# Substitutions in a minibinder against a Methylobacterium phosphohydrolase

The binder covers a surface formed by helices and a loop on a metal dependent phosphohydrolase from Methylobacterium, where nonpolar side chains lie among arginines, an aspartate and exposed backbone. The binder itself has 65 residues and two helices. All structures and binding outcomes here are computed predictions, not measurements.

Target sequence: MMTSADAKAFARVQHAGQADRAGAPYIEHLERVAAAAEMRARHAQQAGLDLDPEAVAQAAWLHDVIEDTGTTADDLRRLGYATPVIEMVELLTKPPGHQTYEERIATIIDSGNLGAILIKLSDNEDNNDPVRGLPEGSERLTAQYTASMVRLHRAAAALGYSGP

Starting binder: MKEAEELRIAISKIETALRGVKRRLRKMNRESGGRPTSLSVPAEIGIAELESVLATLKRRLKAAQ

This is the structural model for those sequences.
């Protein structure tokens, strides 16, 4: 059975050499997202929702490996990741073709997958964090992430989520 | 038999990932003159971690055969 430590190790390998917009190792972004998403999943679980914080943590570590690294969903299946983890990662991967950011958020919300919604909420939160030293003139991106965070949180609340 | 086949495939996928990161690490080390960098250190950590996963899978394969 795969663990979040296994997912972290794989993400570290597959994202090796990748930097974020601020030049920091991409794995540090994934670490913050995985921690935030796991904490949100624990809130959901404590409130009686059917959500596994371990599966959410694994999916959060892996959420960009298909999009960024040439990893496939079949690769994750053959590595032994459970179906719920792979489903969240697939939902969090941009499909082939043209899609606006708003359409991508709508697709995640329409899935009704609370784990994917909470991971995307946590991802947007980290991307929107002023502590990361985003470039000057990022007000449009900040507004975009702020708007999508509101939509994602509202969708999670509609599914019974009561955490932050 | 089915478990052993699944383990062999997982081992192969892990070995492929390790070859890829080791290739990228060698490139990073050439570019930095062998000095550790903010990008190469996580790669080294990832290699050690994934080699531990590989060793575990190989032990399970032996037990399943």
């Amino acid at each position: 059975m795969m663990t979040s430590a296994d997912a972290k190790a794989f993400a570290r390998v597959q994202h090796a050499g990748q930097a974020d917009r601020a030049g920091a190792p991409y794995i540090e972004h994934l670490e913050r997202v995985a921690a935030a998403a796991e904490m949100r999943a624990r809130h959901a679980q404590q409130a009686g929702l059917d959500l596994d914080p371990e599966a959410v943590a694994q999916a959060a570590w892996l959420h960009d490996v298909i999009e960024d690294t040439g990893t496939t969903a079949d690769d994750l299946r053959r590595l032994g990741y459970a179906t719920p983890v792979i489903e969240m990662v697939e939902l969090l991967t941009k499909p082939p073709g043209h899609q606006t950011y708003e359409e991508r958020i709508a697709t995640i919300i329409d899935s009704g997958n609370l784990g994917a919604i909470l991971i995307k909420l946590s991802d947007n939160e980290d991307n929107n964090d002023p502590v990361r030293g985003l470039p000057e003139g990022s007000e449009r991106l900040t507004a975009q992430y702020t708007a999508s965070m509101v939509r994602l949180h509202r969708a999670a609340a509609a599914l019974g989520y009561s955490g932050p | 038999m089915k478990e052993a086949e699944e383990l062999r495939i997982a081992i192969s996928k892990i070995e492929t990932a390790l070859r890829g990161v080791k290739r990228r690490l060698r490139k990073m080390n050439r570019e930095s003159g062998g000095r550790p960098t903010s990008l190469s250190v996580p790669a080294e950590i990832g290699i050690a971690e994934l080699e531990s996963v590989l060793a575990t899978l190989k032990r399970r394969l032996k037990a399943a055969q």

Each step makes substitutions in the baseline, the best binder so far, and is compared with it.

## Step 1: G to I at position 46

Calculations indicate that G to I at position 46 strongly disfavors complex formation. On helix 2, G46 grazes target A9, R12 and V13, whereas the variant cannot be placed reliably. The helix probably lies too close to the target here to admit a branched side chain.

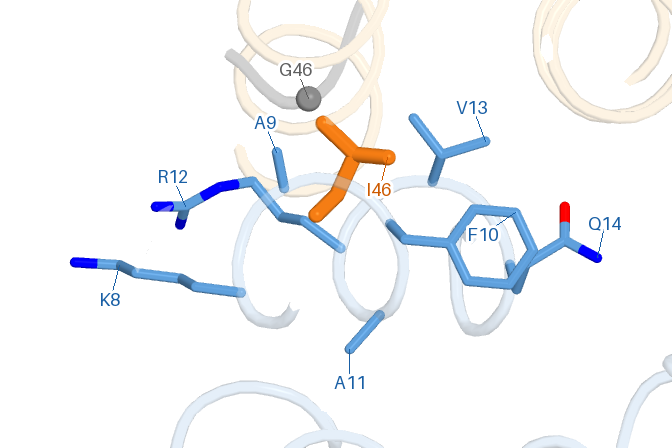
G to I at position 46, overlaid on the baseline pose, with the old residue gray, the new orange and target residues, including A9, R12 and V13, blue. Each close-up shows one of several predicted models, with close polar atoms joined by dashes; a bond that most other predictions lack is treated as absent in the text.

## Step 2: E to Y at position 49

The sequence containing E to Y at position 49 is predicted to bind far more loosely. E49, on helix 2, rests against target A9 and forms a salt bridge with target R12. Tyrosine yields no dependable model of the complex, perhaps because its large ring does not fit.

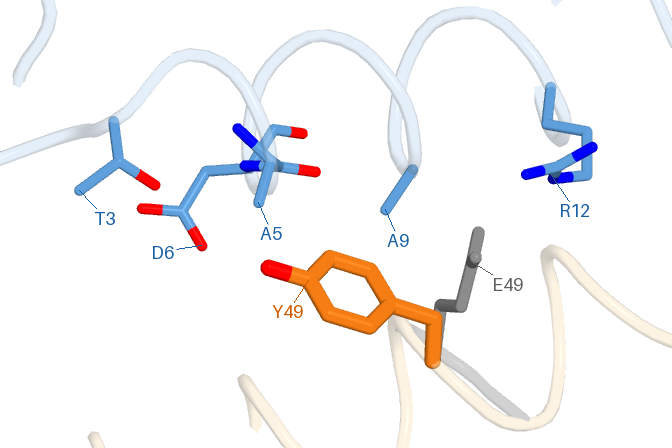
E to Y at position 49, overlaid on the baseline pose near target A9 and R12.

## Step 3: E to D at position 6, L to R at position 39

Were the binder to take on both substitutions, the expected result would be a large loss of binding. On helix 1, E6 only skims target R78, while D6 forms salt bridges with target R77 and R78. On helix 2, R39 trades leucine's packing against target G17, A19 and P25 for a hydrogen bond to the backbone of target G23. The lost packing may outweigh the polar gains, though neither substitution is tested alone.

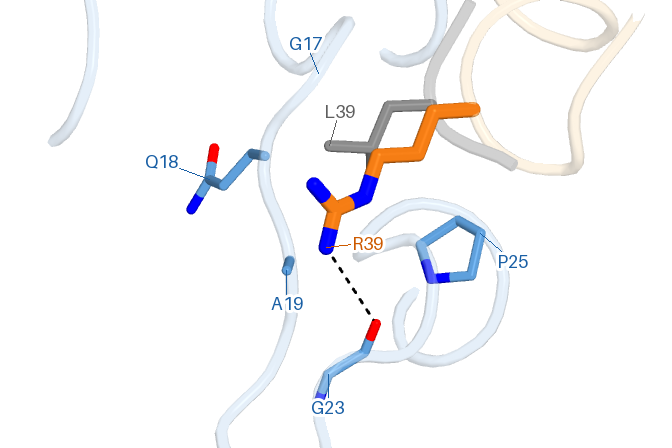
L to R at position 39, with target G17, A19, G23 and P25.

## Step 4: V to A at position 21

With V to A at position 21 in place, the binder is predicted to bind better, and it becomes the baseline. Both side chains meet target V13 from helix 1, and binder A43 now touches target A16. A smaller residue may let the helices settle closer in this setting.

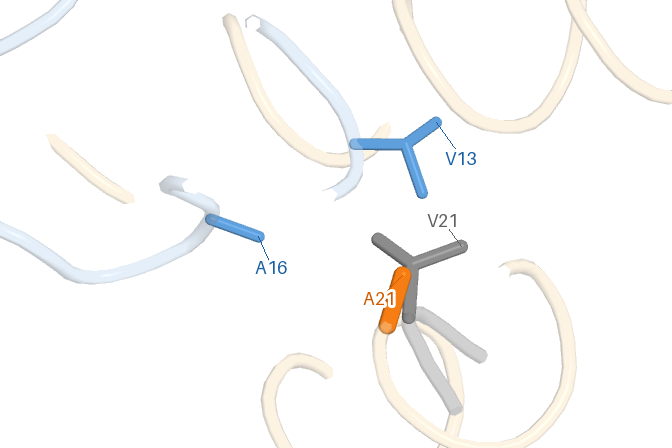
V to A at position 21, with target V13 and A16.

## Step 5: R to E at position 24, L to V at position 50

Relative to the baseline, this pair is predicted to be highly detrimental. R24, on helix 1, hydrogen bonds to the backbone of target V13 and A16, while L50, on helix 2, lies against target F10 and V13. The variant has no reliable placement. Glutamate cannot donate those bonds and valine has less reach, so either could be responsible.

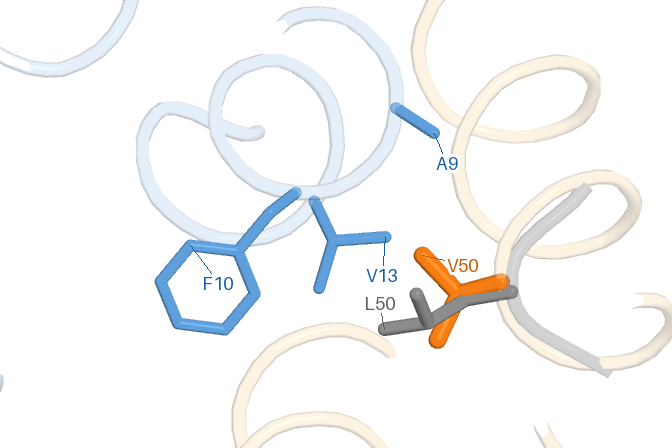
L to V at position 50, overlaid on the baseline pose near target A9, F10 and V13.

## Step 6: K to V at position 13

Carrying K to V at position 13, the binder forms a stronger modelled interaction, so the substitution is kept. This helix 1 position loses its salt bridge with target D75 but still contacts target D75, R78 and L79. Compact nonpolar packing seems more useful here than a charge pair made by a flexible lysine.

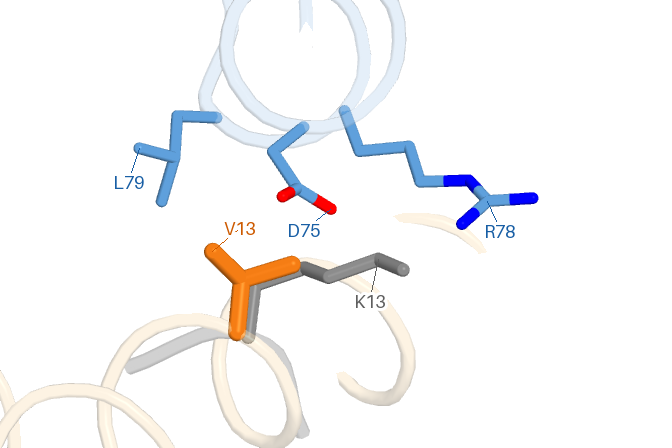
K to V at position 13, with target D75, R78 and L79.

## Step 7: I to E at position 9

Calculations indicate that I to E at position 9 favors complex formation, and it joins the baseline. Either residue leans on target R78 from helix 1. Nearby, binder S12 gains a hydrogen bond to that arginine, and binder V13 reaches target F10. A negative charge plausibly suits the arginine's surroundings, although no salt bridge appears.

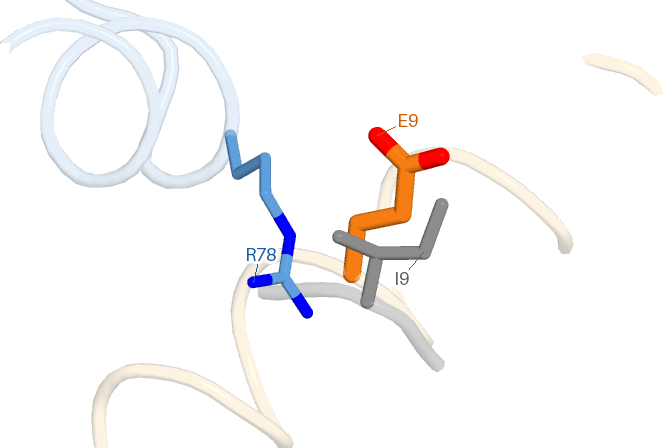
I to E at position 9, with target R78.

## Step 8: I to V at position 14, S to Q at position 38

The sequence containing both substitutions is predicted to bind about as tightly, so the baseline stays. Shortening I14 on helix 1 nearly removes its contact with target L79. On helix 2, S38 only brushes target G23 and P25, whereas Q38 hydrogen bonds to the former's backbone and packs against the latter. Gains and losses may cancel.

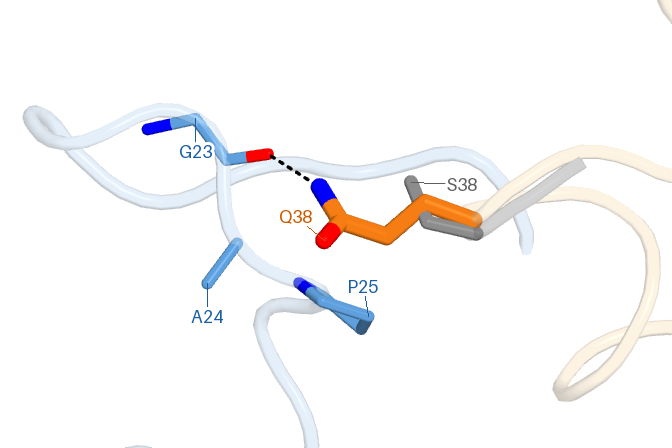
S to Q at position 38, with target G23, A24 and P25.

## Step 9: R to S at position 19

Were the binder to take on R to S at position 19, predicted binding would hardly change, and it is not adopted. Neither residue makes a lasting target contact from this helix 1 site, which likely explains the tolerance.

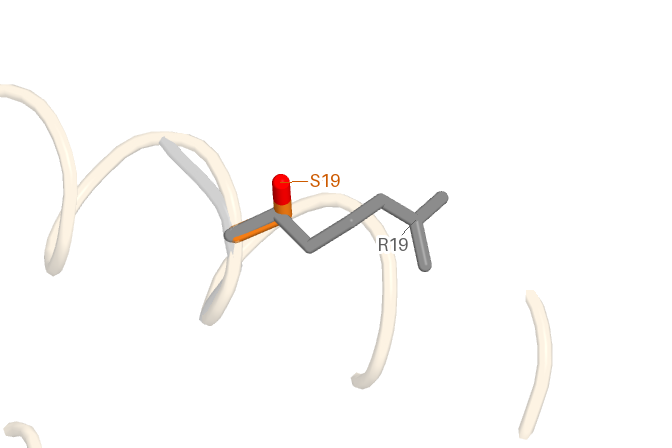
R to S at position 19, with no target residue near enough to draw.

## Step 10: A to V at position 21

With A to V at position 21 in place, computed binding is about the same, and alanine stays. Both touch target V13, though binder A10 loses contact with target L79 and binder R24 loses a bond to the backbone of target Q14. The contacts do not explain why reversing step 4 costs so little; alanine's advantage may depend on the surrounding sequence.

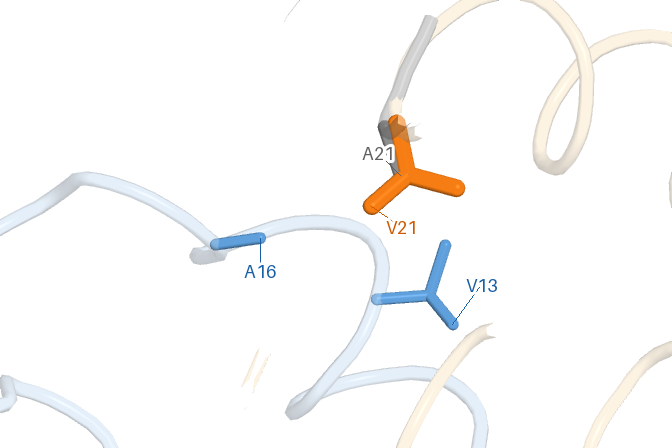
A to V at position 21, with target V13 and A16.

## Step 11: E to A at position 9, S to E at position 12

This helix 1 pair is expected to be roughly neutral for binding and is set aside. Binder A9 preserves glutamate's packing against target R78, while binder E12 loses serine's hydrogen bond and scarcely reaches that arginine. Keeping a negative charge nearby might compensate.

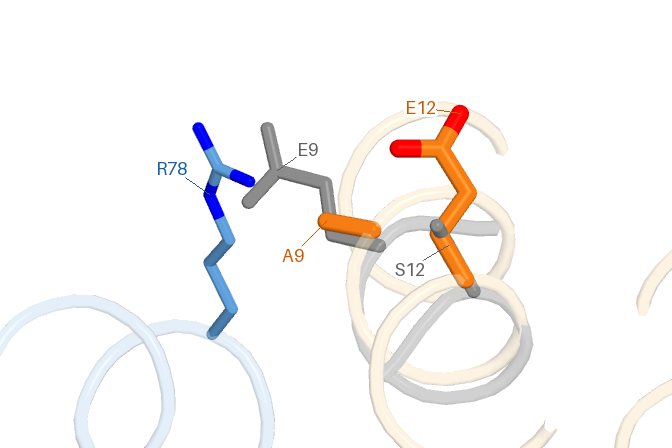
E to A at position 9 and S to E at position 12, with target R78.

## Step 12: L to Y at position 39

Carrying L to Y at position 39, the binder forms a weaker predicted interaction than the baseline. Tyrosine retains leucine's contacts with target G17, A19 and P25, adds target A24, and hydrogen bonds to the backbone of target G23. However, binder A10, S12 and P42 lose contacts with target L79, R78 and P25, respectively. Accommodating the ring may shift the rest of the binder.

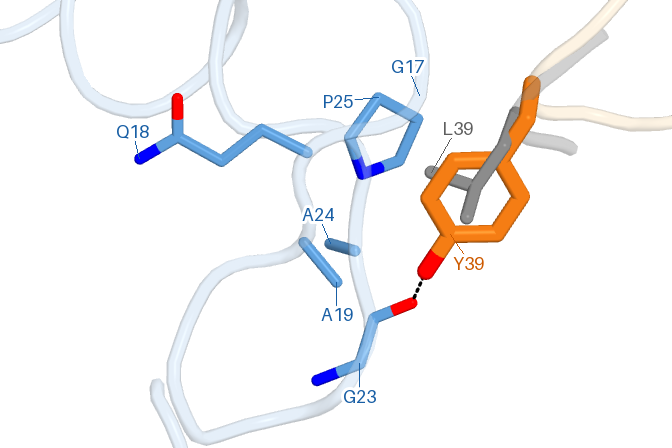
L to Y at position 39, with target G17, A19, G23, A24 and P25.

## Step 13: A to L at position 21, M to H at position 28

Calculations indicate that these helix 1 substitutions strongly disfavor complex formation. L21 adds target A16 to alanine's contact with target V13, while H28 gives up methionine's contact with target G17. Binder R24 and L39 also lose contacts with target Q14 and A19, respectively. Crowding or lost packing could be at fault, and this step cannot separate them.

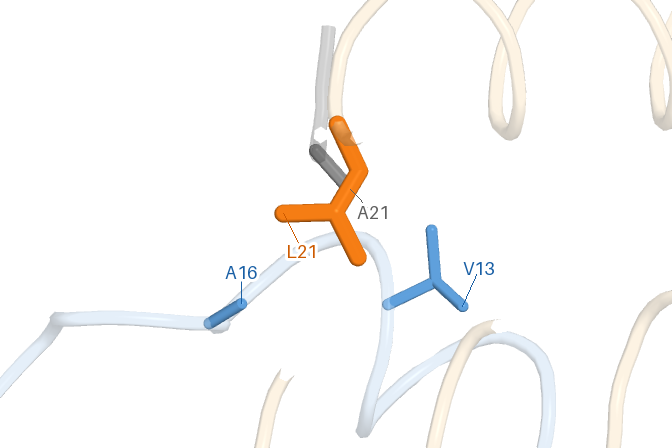
A to L at position 21 in the paired variant, with target V13 and A16.

## Step 14: A to L at position 21

The sequence containing only A to L at position 21 is predicted to bind far more loosely. Leucine again reaches beyond target V13 to target A16, and is sufficient for a large loss without H28. Since alanine and valine both fit, leucine probably exceeds the available space.

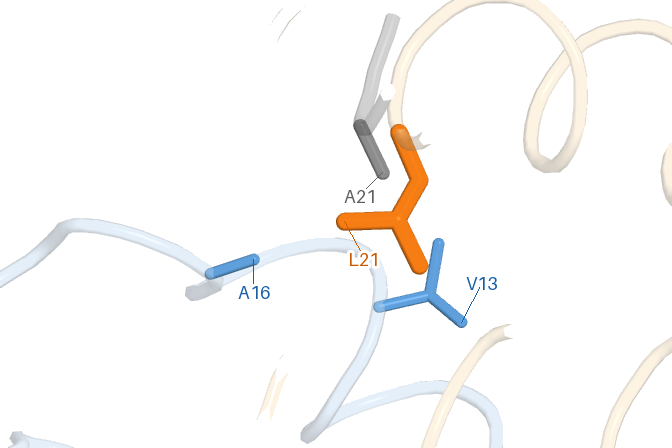
A to L at position 21 alone, with target V13 and A16.

## Step 15: K to T at position 2, P to D at position 42

Taking on both substitutions improves predicted binding, and the pair enters the baseline. Position 2, in a loop, has no persistent target contact before or after. On helix 2, D42 keeps proline's contact with target P25 and adds packing and a salt bridge with target R12, while binder S38 settles against target P25. The new charge pair is a plausible cause, but neither substitution is isolated.

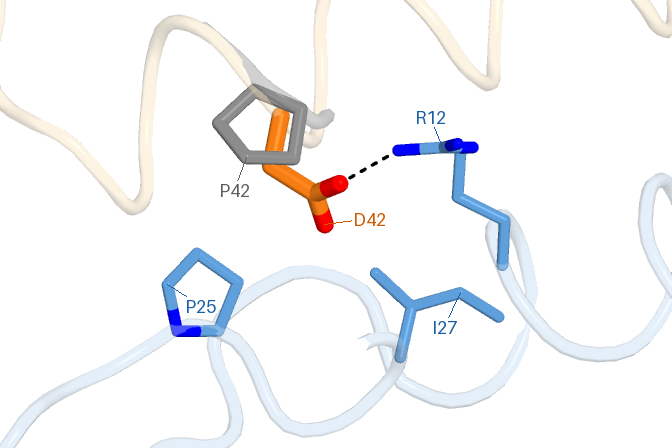
P to D at position 42, with target R12, P25 and I27.

## Step 16: R to K at position 24, S to T at position 40

With this pair in place, the binder is expected to bind about the same, and neither is kept. K24 replaces arginine's hydrogen bonds to the backbone of target V13 and A16 with one to that of target Q14, and rests on target A16. Position 40, on helix 2, has no stable target contact either way. Lysine appears to be an adequate alternative donor.

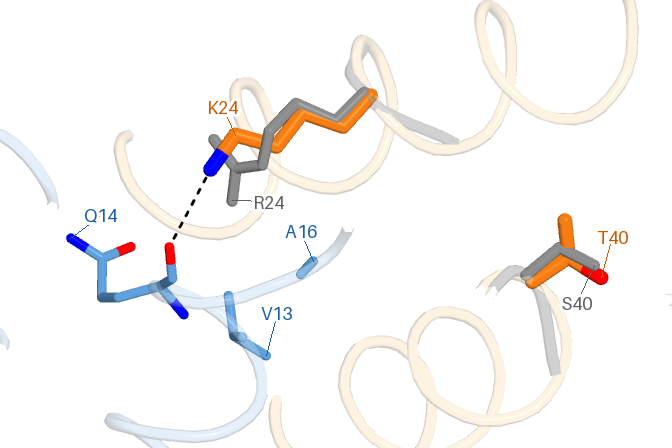
R to K at position 24 and S to T at position 40, with target V13, Q14 and A16.

## Step 17: E to H at position 49

E to H at position 49 is predicted to be about neutral, leaving the baseline unchanged. Histidine exchanges the salt bridge with target R12 for packing against target A9. That bridge therefore seems dispensable here, possibly because binder D42 also pairs with the arginine. Tyrosine's result in step 2 could reflect its greater size or the absence of D42.

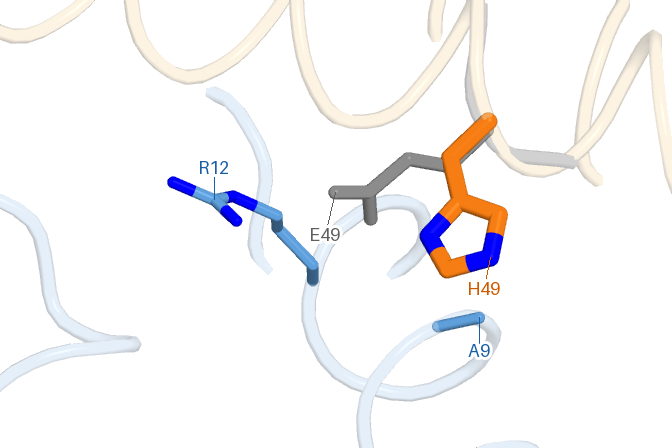
E to H at position 49, with target A9 and R12.

## What this target wants from a binder

The best design comes from step 15 and is predicted to bind far better than the start, with a confidently modelled interface. It carries K to T at position 2, I to E at position 9, K to V at position 13, V to A at position 21 and P to D at position 42.

Final binder: MTEAEELREAISVIETALRGAKRRLRKMNRESGGRPTSLSVDAEIGIAELESVLATLKRRLKAAQ

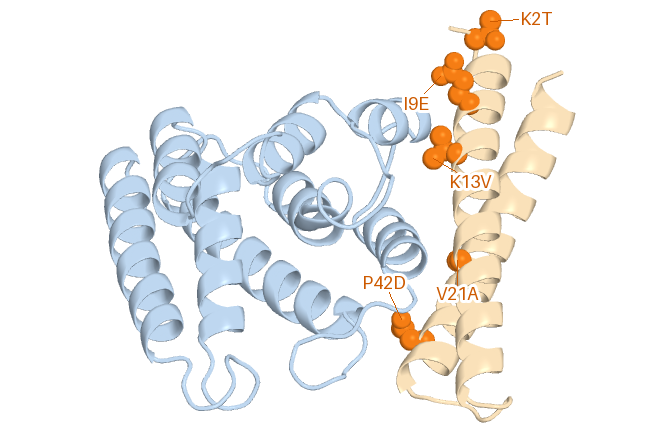
The final complex, with the target pale blue, the binder pale orange and side chains that differ from the start as orange spheres.

Around target R78 and L79, the predictions favor nonpolar packing from binder V13 and I14, with an acidic residue nearby, such as E9. Along the target's loop, they favor a hydrogen bond donor at binder position 24, arginine or lysine, and leucine at position 39, with binder M28 also in contact. Around target R12, the favored design offers D42 and E49 for charge pairing, although histidine is tolerated at 49. Binder I45 packs against that arginine, and binder L50 against target A9 and V13.

Where the helices pass over target V13, the predictions favor small residues: glycine at binder position 46, and alanine or valine at 21. They argue against isoleucine at 46, leucine at 21 and tyrosine at 39 or 49, and against the pairs that include glutamate at 24 or arginine at 39. On this surface, extra contacts from a larger side chain can come with weaker predicted binding.